Designing a minibinder against ribosomal protein bS6

A lone tryptophan sits on the beta sheet of small ribosomal subunit protein bS6 from Nitrospina sp., its broad ring within reach of a partner. The site around it mixes aliphatic side chains, tyrosines and lysines, and extends onto a helix and nearby loops. This protein is our target, and the binder is a 77-residue minibinder that meets it mainly through its own strands.

The target sequence: MRSYQSVLIVKSDLDEAQVDRVLEKITEFLSKNNGSILKAEKWGKKRLAYRINKSRFGYYLNVYHTCESLKVPALEAAYKLYDLILKFLVIRLTDKQLELAMEHEYEVEAEEKKRSHVR

The starting binder: MTEEEAKKAVIKILEKLGIKNYKITLEKSDGDEYTFLVYPEKEPPIIFTVHADYEDGLIIVEVLIGNKPQIFEFPLQ

This is the structural model for those sequences.
């Protein structure tokens, strides 16, 4: 049992209820692969560096979770088959890296304030 | 694009961001895409995704620090 971060880009035209359903589905994928969510964050709609499925935008989800390391390929296969997920990355974290990541409360307003013209 | 070219782009961005003490690990490569994880001393890992866009002659880098992606572009060499 190891700790992971899944960064997922989902279709950007989803409303909040649909995003919540995607998170429910991610929770199911984790449960079927002997994992569980530690923290889920909705990072919101962002411009993509390059097009994914003809879209220039994606909705970012960040999930800190557990998973059996041998089950990570099955988790990734489940992500790949789910049509609302455009791209994903599963990153293994050490306990210290997880602790540092979990301590970060996003200063979304402060970081966005430095660039603050993103409206 | 080679791994070394992609890594140079990552290092250039780290310099622009003022990040000095770090370790870089190649996490994934897939043809025209390289994903690097950068581990600063007292911060969570930073995700760099480096793409070669041969159509436009660019190296395109997404830097994910926390919840805000930033995009950098360099000419392909």
């Amino acid at each position: 049992m190891r700790s992971y971060q899944s960064v997922l880009i989902v279709k950007s035209d989803l409303d909040e209820a649909q995003v919540d359903r995607v998170l429910e589905k991610i929770t199911e994928f984790l449960s079927k692969n002997n994992g569980s969510i530690l923290k889920a964050e909705k990072w919101g709609k962002k411009r993509l560096a390059y097009r994914i499925n003809k879209s220039r935008f994606g909705y970012y989800l960040n999930v800190y979770h557990t998973c059996e390391s041998l089950k990570v390929p099955a988790l990734e296969a489940a992500y790949k088959l789910y049509d609302l997920i455009l791209k994903f990355l599963v990153i293994r974290l050490t306990d210290k890296q997880l602790e540092l990541a979990m301590e970060h409360e996003y200063e979304v307003e402060a970081e966005e304030k430095k660039r603050s013209h993103v409206r | 694009m080679t791994e070394e070219e992609a890594k140079k782009a990552v290092i250039k961005i780290l310099e622009k961001l003022g990040i000095k003490n770090y370790k870089i690990t190649l996490e994934k490569s897939d043809g025209d895409e390289y994903t690097f994880l950068v581990y600063p001393e007292k911060e969570p890992p930073i995700i760099f995704t480096v793409h070669a866009d041969y159509e436009d002659g660019l190296i395109i880098v997404e830097v994910l620090i926390g919840n805000k992606p930033q995009i950098f572009e360099f000419p392909l060499q």

Every structure and every change in binding described here is a computed prediction, and none has been measured. Each candidate is made from, and compared with, the best design so far, called the reference.

1. True or false: relative to the starting design, Glu27Arg, Glu33Phe and Glu62Arg together would favor binding? False; they are predicted to disfavor it strongly. In the reference, binder Glu33 forms a salt bridge with target Lys87 and a hydrogen bond with target Tyr50, Glu62 hydrogen bonds to target Tyr60, and Glu27 only grazes target Val90. The candidate cannot be placed reliably on the target. Losing the salt bridge is a plausible cost, but no mutation can be blamed individually.

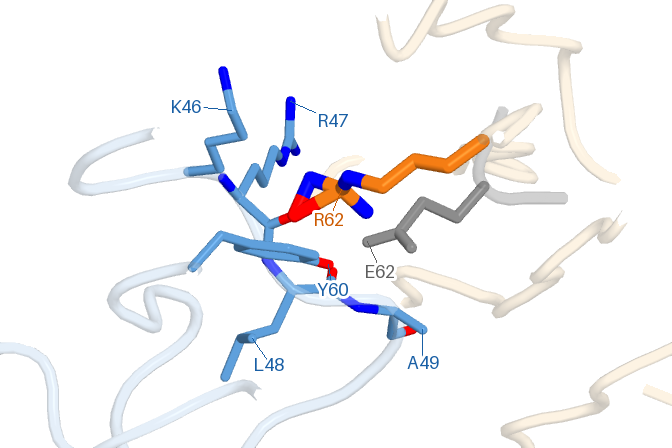
Glu62Arg near target Lys46, Arg47 and Tyr60, with the old side chain in gray, the new one in orange and target residues in blue. Dashes in these pictures mark polar contacts in a single prediction; some don't hold up in repeat predictions, and the text doesn't count them.

2. Is the Gly66Ala variant a stronger binder? No, it is predicted to be weaker. Gly66 lies in a binder loop that brushes target Trp43 and Tyr106, and with alanine there, no convincing bound arrangement emerges. Such faint contacts explain little, though the loop may need a backbone shape that glycine adopts more easily.

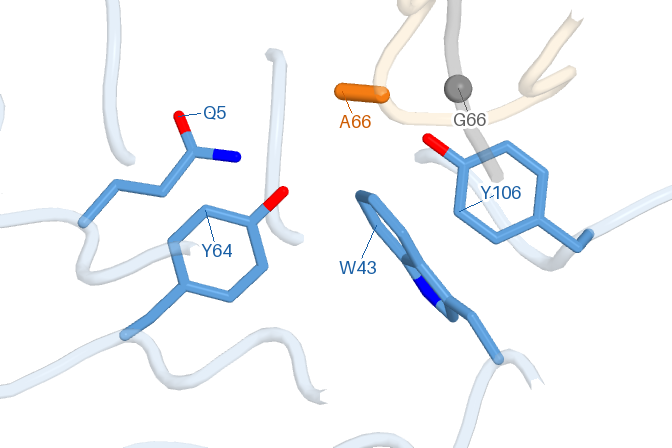
Gly66Ala, laid onto the earlier design's pose, near target Trp43 and Tyr106.

3. Were the binder to carry Asn67Val, how would it fare against the target? Likely worse than the reference. In the same loop, Asn67 rests against target Trp43 while its backbone hydrogen bonds to target Lys46. The candidate's placement is uncertain, but valine branches close to the backbone and may suit this turn poorly.

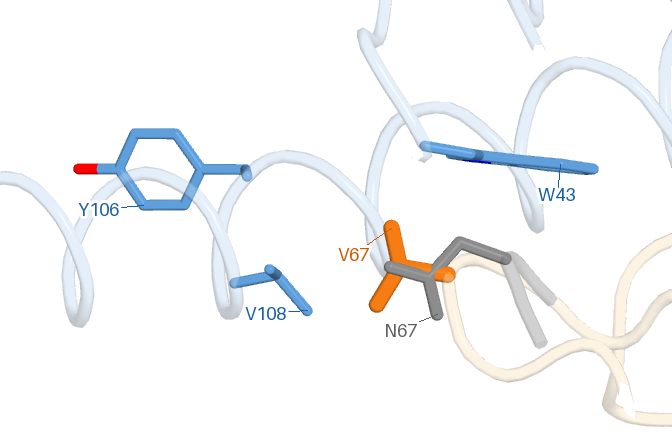
Asn67Val with target Trp43, Tyr106 and Val108.

4. True or false: combining Tyr39Met, Asn67Phe and Lys68Tyr would favor binding? False; predicted binding is far worse. The mutations replace a strand tyrosine lying against target Gln97, the asparagine beside target Trp43, and a lysine with no steady partner. Adding aromatic rings near a tryptophan sounds attractive, but this combination yields no dependable complex from which to read a cause.

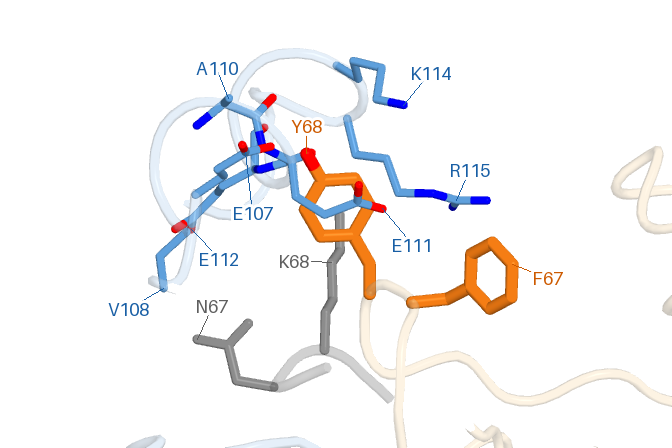
Asn67Phe and Lys68Tyr, laid onto the earlier design's pose, near target Glu107, Val108, Glu111 and Glu112.

5. Does Lys68Leu alone make a stronger binder? No, it is predicted to make a much weaker one. Lys68, on the binder's fifth strand, has no lasting contact with the target, and the leucine version has no trustworthy docked position, so contacts leave the result unexplained. Perhaps the positive charge complements the target's glutamate-rich tail, which would also fit candidate 4.

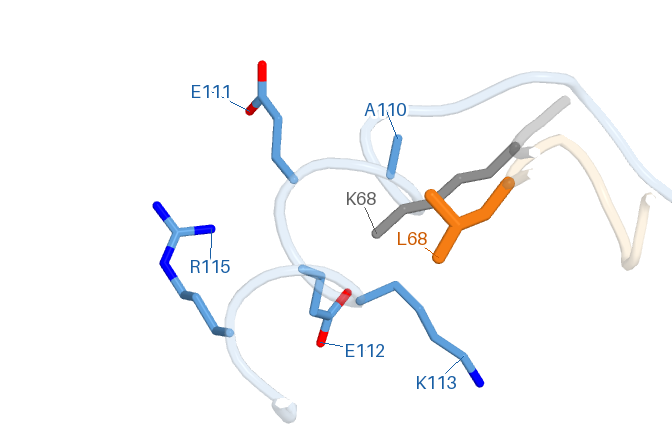
Lys68Leu with target Ala110, Glu111, Glu112 and Arg115.

6. How would the binder fare with Glu43Lys? Likely on par with the reference. This loop position only skims target Leu100, before and after the mutation. Its tolerance of a full charge reversal suggests that it contributes little to the interface.

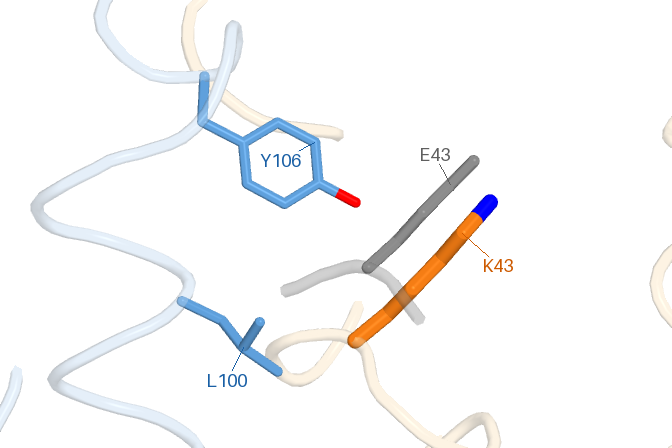
Glu43Lys with target Leu100 and Tyr106.

7. True or false: Glu62Ser would favor binding? False; modelled binding is essentially unaffected. On the binder's fourth strand, the short serine gives up glutamate's hydrogen bond to target Tyr60 and just reaches target Ala49. That bond appears dispensable, at least in the starting design.

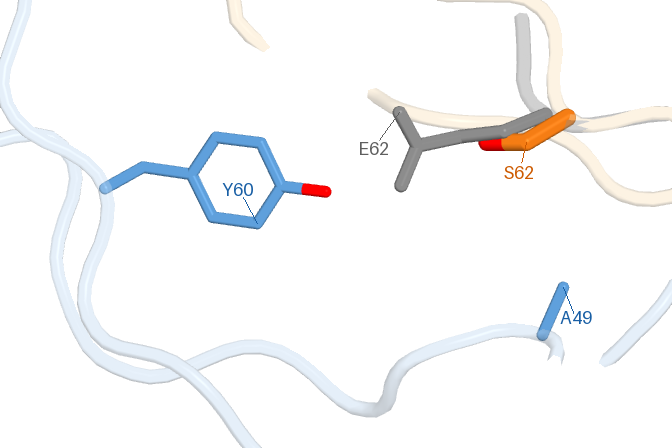
Glu62Ser with target Ala49 and Tyr60.

8. Is the variant with Glu27Gln, Ile47Leu and Glu62Met a stronger binder? No, it is expected to be far weaker, and the starting design remains the reference. Binder Ile47, on the third strand, normally nestles against target Leu89 and Ile91. Since Glu27 hardly meets the target and position 62 tolerates serine, reshaping that hydrophobic contact is a reasonable suspect. With simultaneous mutations and no reliable complex, it is only a suspicion.

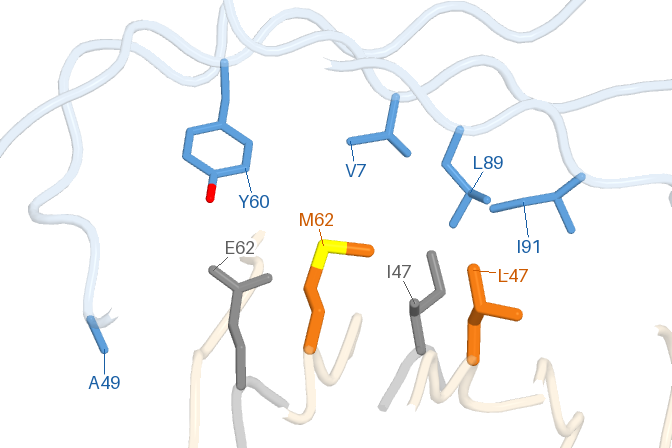
Ile47Leu and Glu62Met with target Val7, Ala49, Tyr60, Leu89 and Ile91.

9. Were the binder to carry Ile60Tyr, how would it fare? Likely better than the reference, and this candidate takes its place. Binder position 60, on the fourth strand and distinct from the target's own Tyr60, leans on target Ala49 with either side chain. The ring may cover that small loop residue more fully, although no new partner appears to explain the gain.

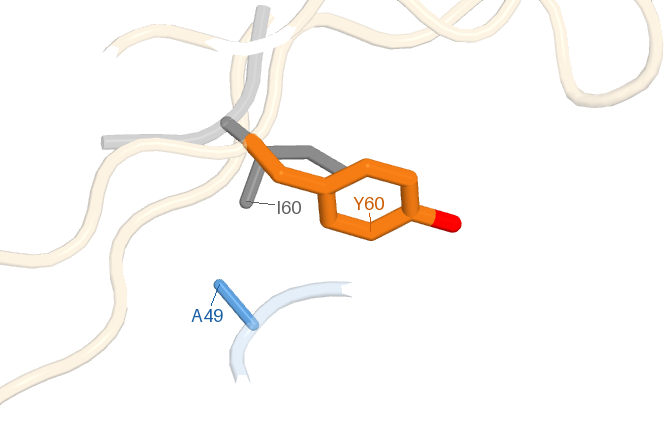
Binder Ile60Tyr with target Ala49.

10. True or false: Thr35Ile, Pro44Leu and Tyr60Leu in the binder would together favor binding? True, by a large predicted margin, and all three are carried forward. Ile35 keeps threonine's contact with target Leu89, now with a wholly nonpolar side chain. Loop residue Leu44 still meets Leu100 and Ala101 on the target's helix, trading target His104 for Gln97, while Leu60 stays on target Ala49. Better hydrophobic matching is a plausible reason, but the credit belongs to the set.

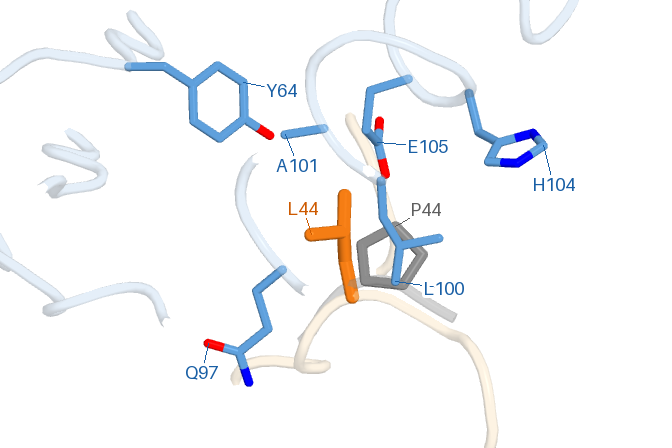
Pro44Leu with target Gln97, Leu100, Ala101 and His104.

11. Do Glu33Gln, Glu62Asp and Ile71Leu make a stronger binder? No, the prediction is a much weaker one. Gln33 has only a hydrogen bond to target Lys87 in place of the salt bridge, and loses the bond to target Tyr50. Asp62 leaves target Tyr60 for Leu48 and Ala49, and Leu71 spreads across target Arg47 to Ala49. New contacts form elsewhere, but binder Ile35 comes off target Leu89. The interface seems to shift, and the lost charge pairing may be part of the cost.

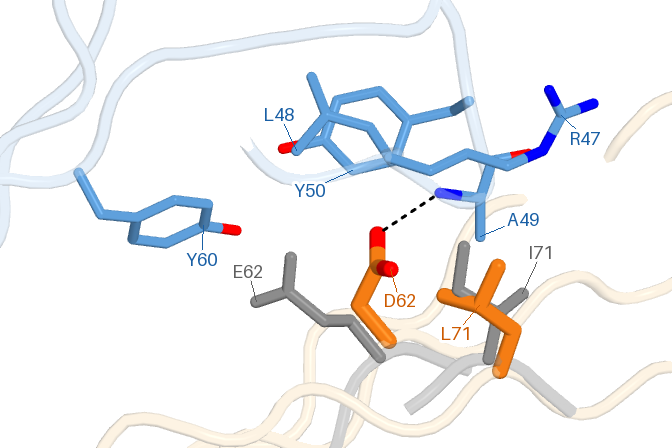
Ile71Leu and Glu62Asp with target Arg47, Leu48, Ala49, Tyr50 and Tyr60.

12. How would a binder carrying Leu44Phe fare? Likely worse than the reference. Leucine touches target Gln97, Leu100 and Ala101, whereas phenylalanine retains only Gln97. The larger, flat ring apparently cannot settle onto the nonpolar part of this helix.

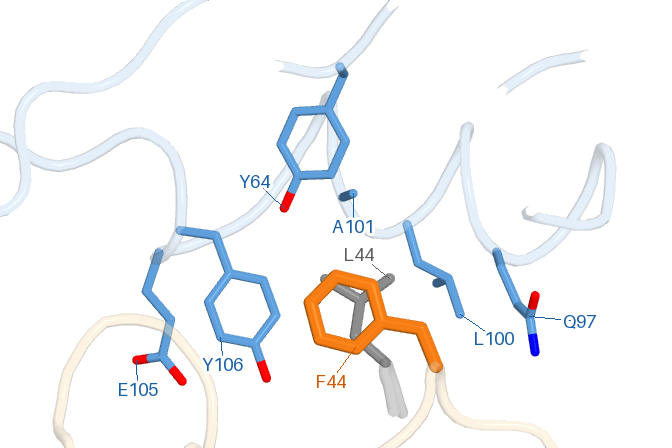
Leu44Phe with target Gln97, Leu100 and Ala101.

13. True or false: Ile47Leu on its own would favor binding? False; it is computed to disfavor binding sharply. Leucine keeps target Leu89 but loses target Ile91. The effect spreads, as binder Ile35 parts from target Leu89 and binder Glu62 no longer presses against target Tyr60. The two side chains are isomers, so branching seems to be what matters, which supports the suspicion about candidate 8.

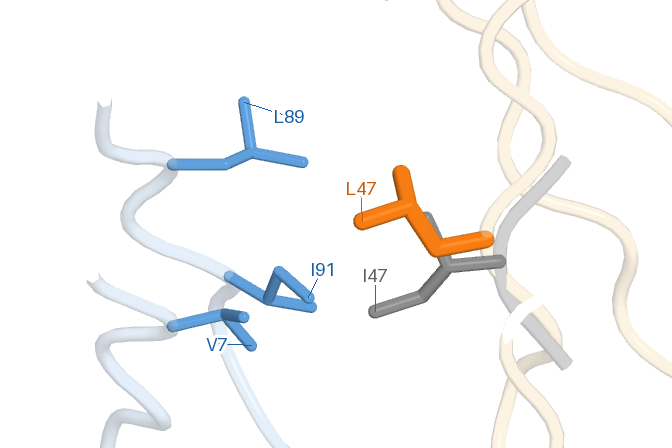
Ile47Leu with target Val7, Leu89 and Ile91.

14. Is the Pro69Gln variant a stronger binder? Yes, it is predicted to be much stronger, and it becomes the reference. Proline, on the fifth strand, simply rests against target Lys46. Glutamine preserves that contact and adds hydrogen bonds to the backbone of target Arg47 and to target Tyr60, which binder Leu64 now also touches. Its flexible amide seems well suited to this polar patch, and removing proline may also let the strand sit more naturally.

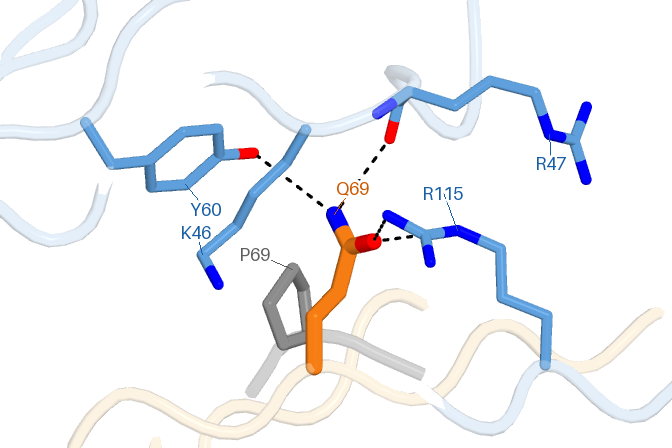
Pro69Gln with target Lys46, Arg47 and Tyr60.

15. Were the binder to carry Glu27His, how would it fare? Likely level with the reference, so Glu27 stays. On the first strand, glutamate is only loosely in touch with target Leu89 and Val90, while histidine lies against Leu89 and hydrogen bonds to the backbone of Val90. The closer contact brings no clear predicted gain, perhaps because it merely replaces interactions with water.

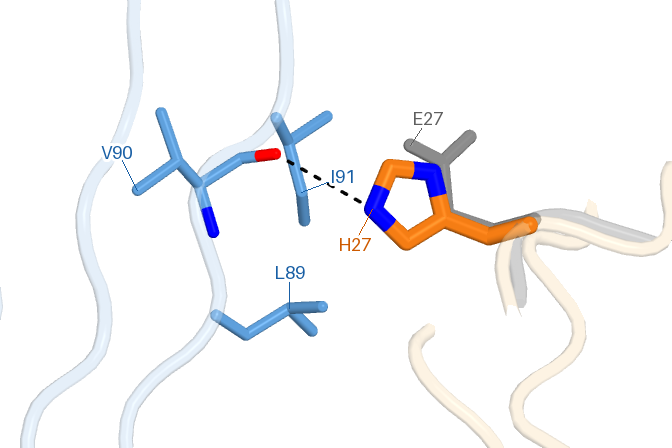
Glu27His with target Leu89, Val90 and Ile91.

16. True or false: Asn67Pro would favor binding? False; predicted binding is about the same, and asparagine is retained. Proline keeps the contacts with target Trp43 and Tyr106 and the backbone hydrogen bond to target Lys46, dropping the bond to the backbone of target Glu107. Set beside valine in an earlier reference, this suggests that loop shape matters more here than the amide does.

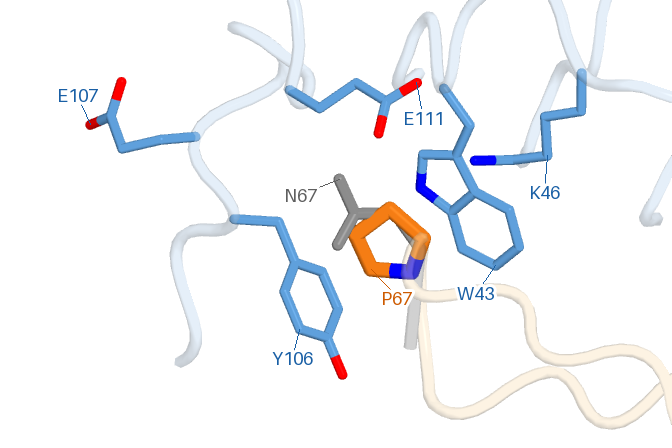
Asn67Pro with target Trp43, Lys46, Tyr106 and Glu107.

17. Does Ile71Leu alone give a stronger binder? No, it is expected to bind about as well, and the reference stands. Either side chain on this fifth-strand position meets target Arg47 and Ala49. Leucine adds a hydrogen bond between its backbone and that of target Ser116, while binder Gln69 loses its bond to target Tyr60, and these changes may cancel. That hints that candidate 11 suffers mainly from its other mutations.

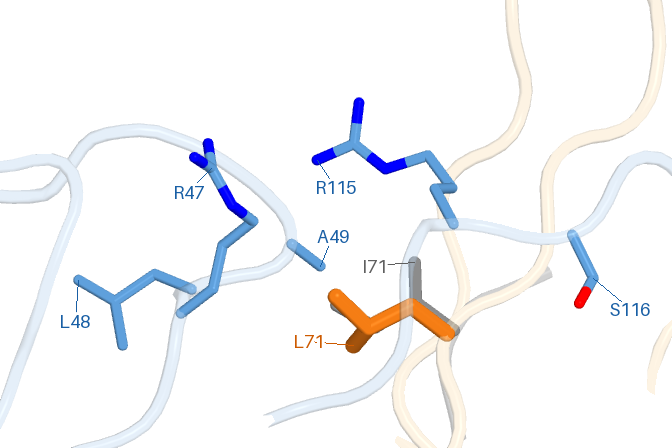
Ile71Leu with target Arg47, Ala49 and Ser116.

18. How would the binder fare with Glu62Gln? Likely worse than the reference. Glutamine still hydrogen bonds to target Tyr60 but no longer sits snugly against it, and binder Gln69 loses its own bond to that tyrosine. New contacts, from binder Leu64 to target Lys46 and binder Lys68 to target Glu109, apparently do not compensate. Since serine is tolerated in the starting design, glutamate may matter chiefly once Gln69 shares the tyrosine.

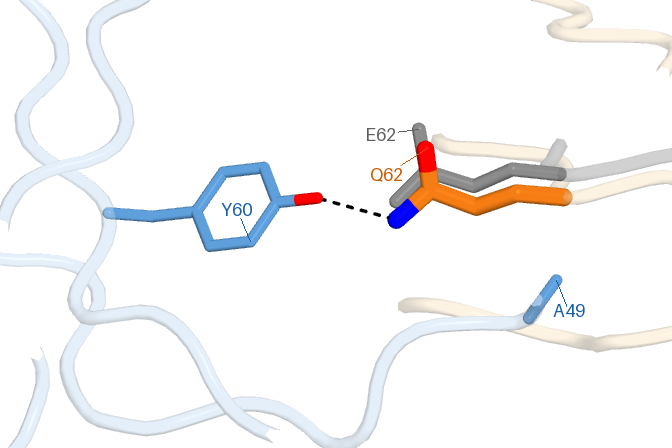
Glu62Gln with target Ala49 and Tyr60.

The best design overall is candidate 14, which differs from the start by Thr35Ile, Pro44Leu, Ile60Leu and Pro69Gln. It is predicted to bind far better than the starting design, and its interface is modelled with confidence.

Its sequence: MTEEEAKKAVIKILEKLGIKNYKITLEKSDGDEYIFLVYPEKELPIIFTVHADYEDGLILVEVLIGNKQQIFEFPLQ

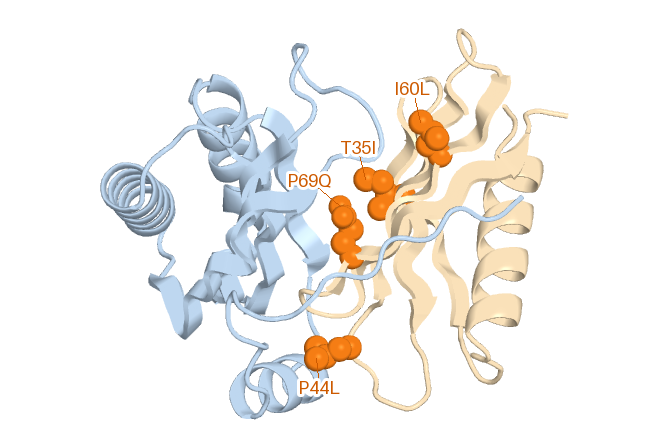
The whole final complex, with the target in pale blue, the binder in pale orange and the side chains that differ from the start as orange spheres.

So what does this target want? The predictions favor well-fitted aliphatic side chains over target Leu89 and Ile91, supplied by binder Ile35, Leu37 and especially Ile47. Binder Leu44 covers target Leu100 and Ala101, and Leu60 covers target Ala49, though these leucines and Ile35 are supported only as a group. Binder Leu64 and Asn67 meet target Trp43, with proline an acceptable substitute at 67, and position 71 takes either isoleucine or leucine.

Among polar contacts, the predictions favor glutamine at binder position 69, reaching the target's Arg47 backbone and Tyr60, with glutamate beside it at 62. Keeping binder Glu33 opposite target Lys87 and Tyr50 looks prudent, although it is never changed alone. They argue against leucine at binder position 47, phenylalanine at 44, alanine at 66, valine at 67, glutamine at 62 and a hydrophobic replacement for Lys68.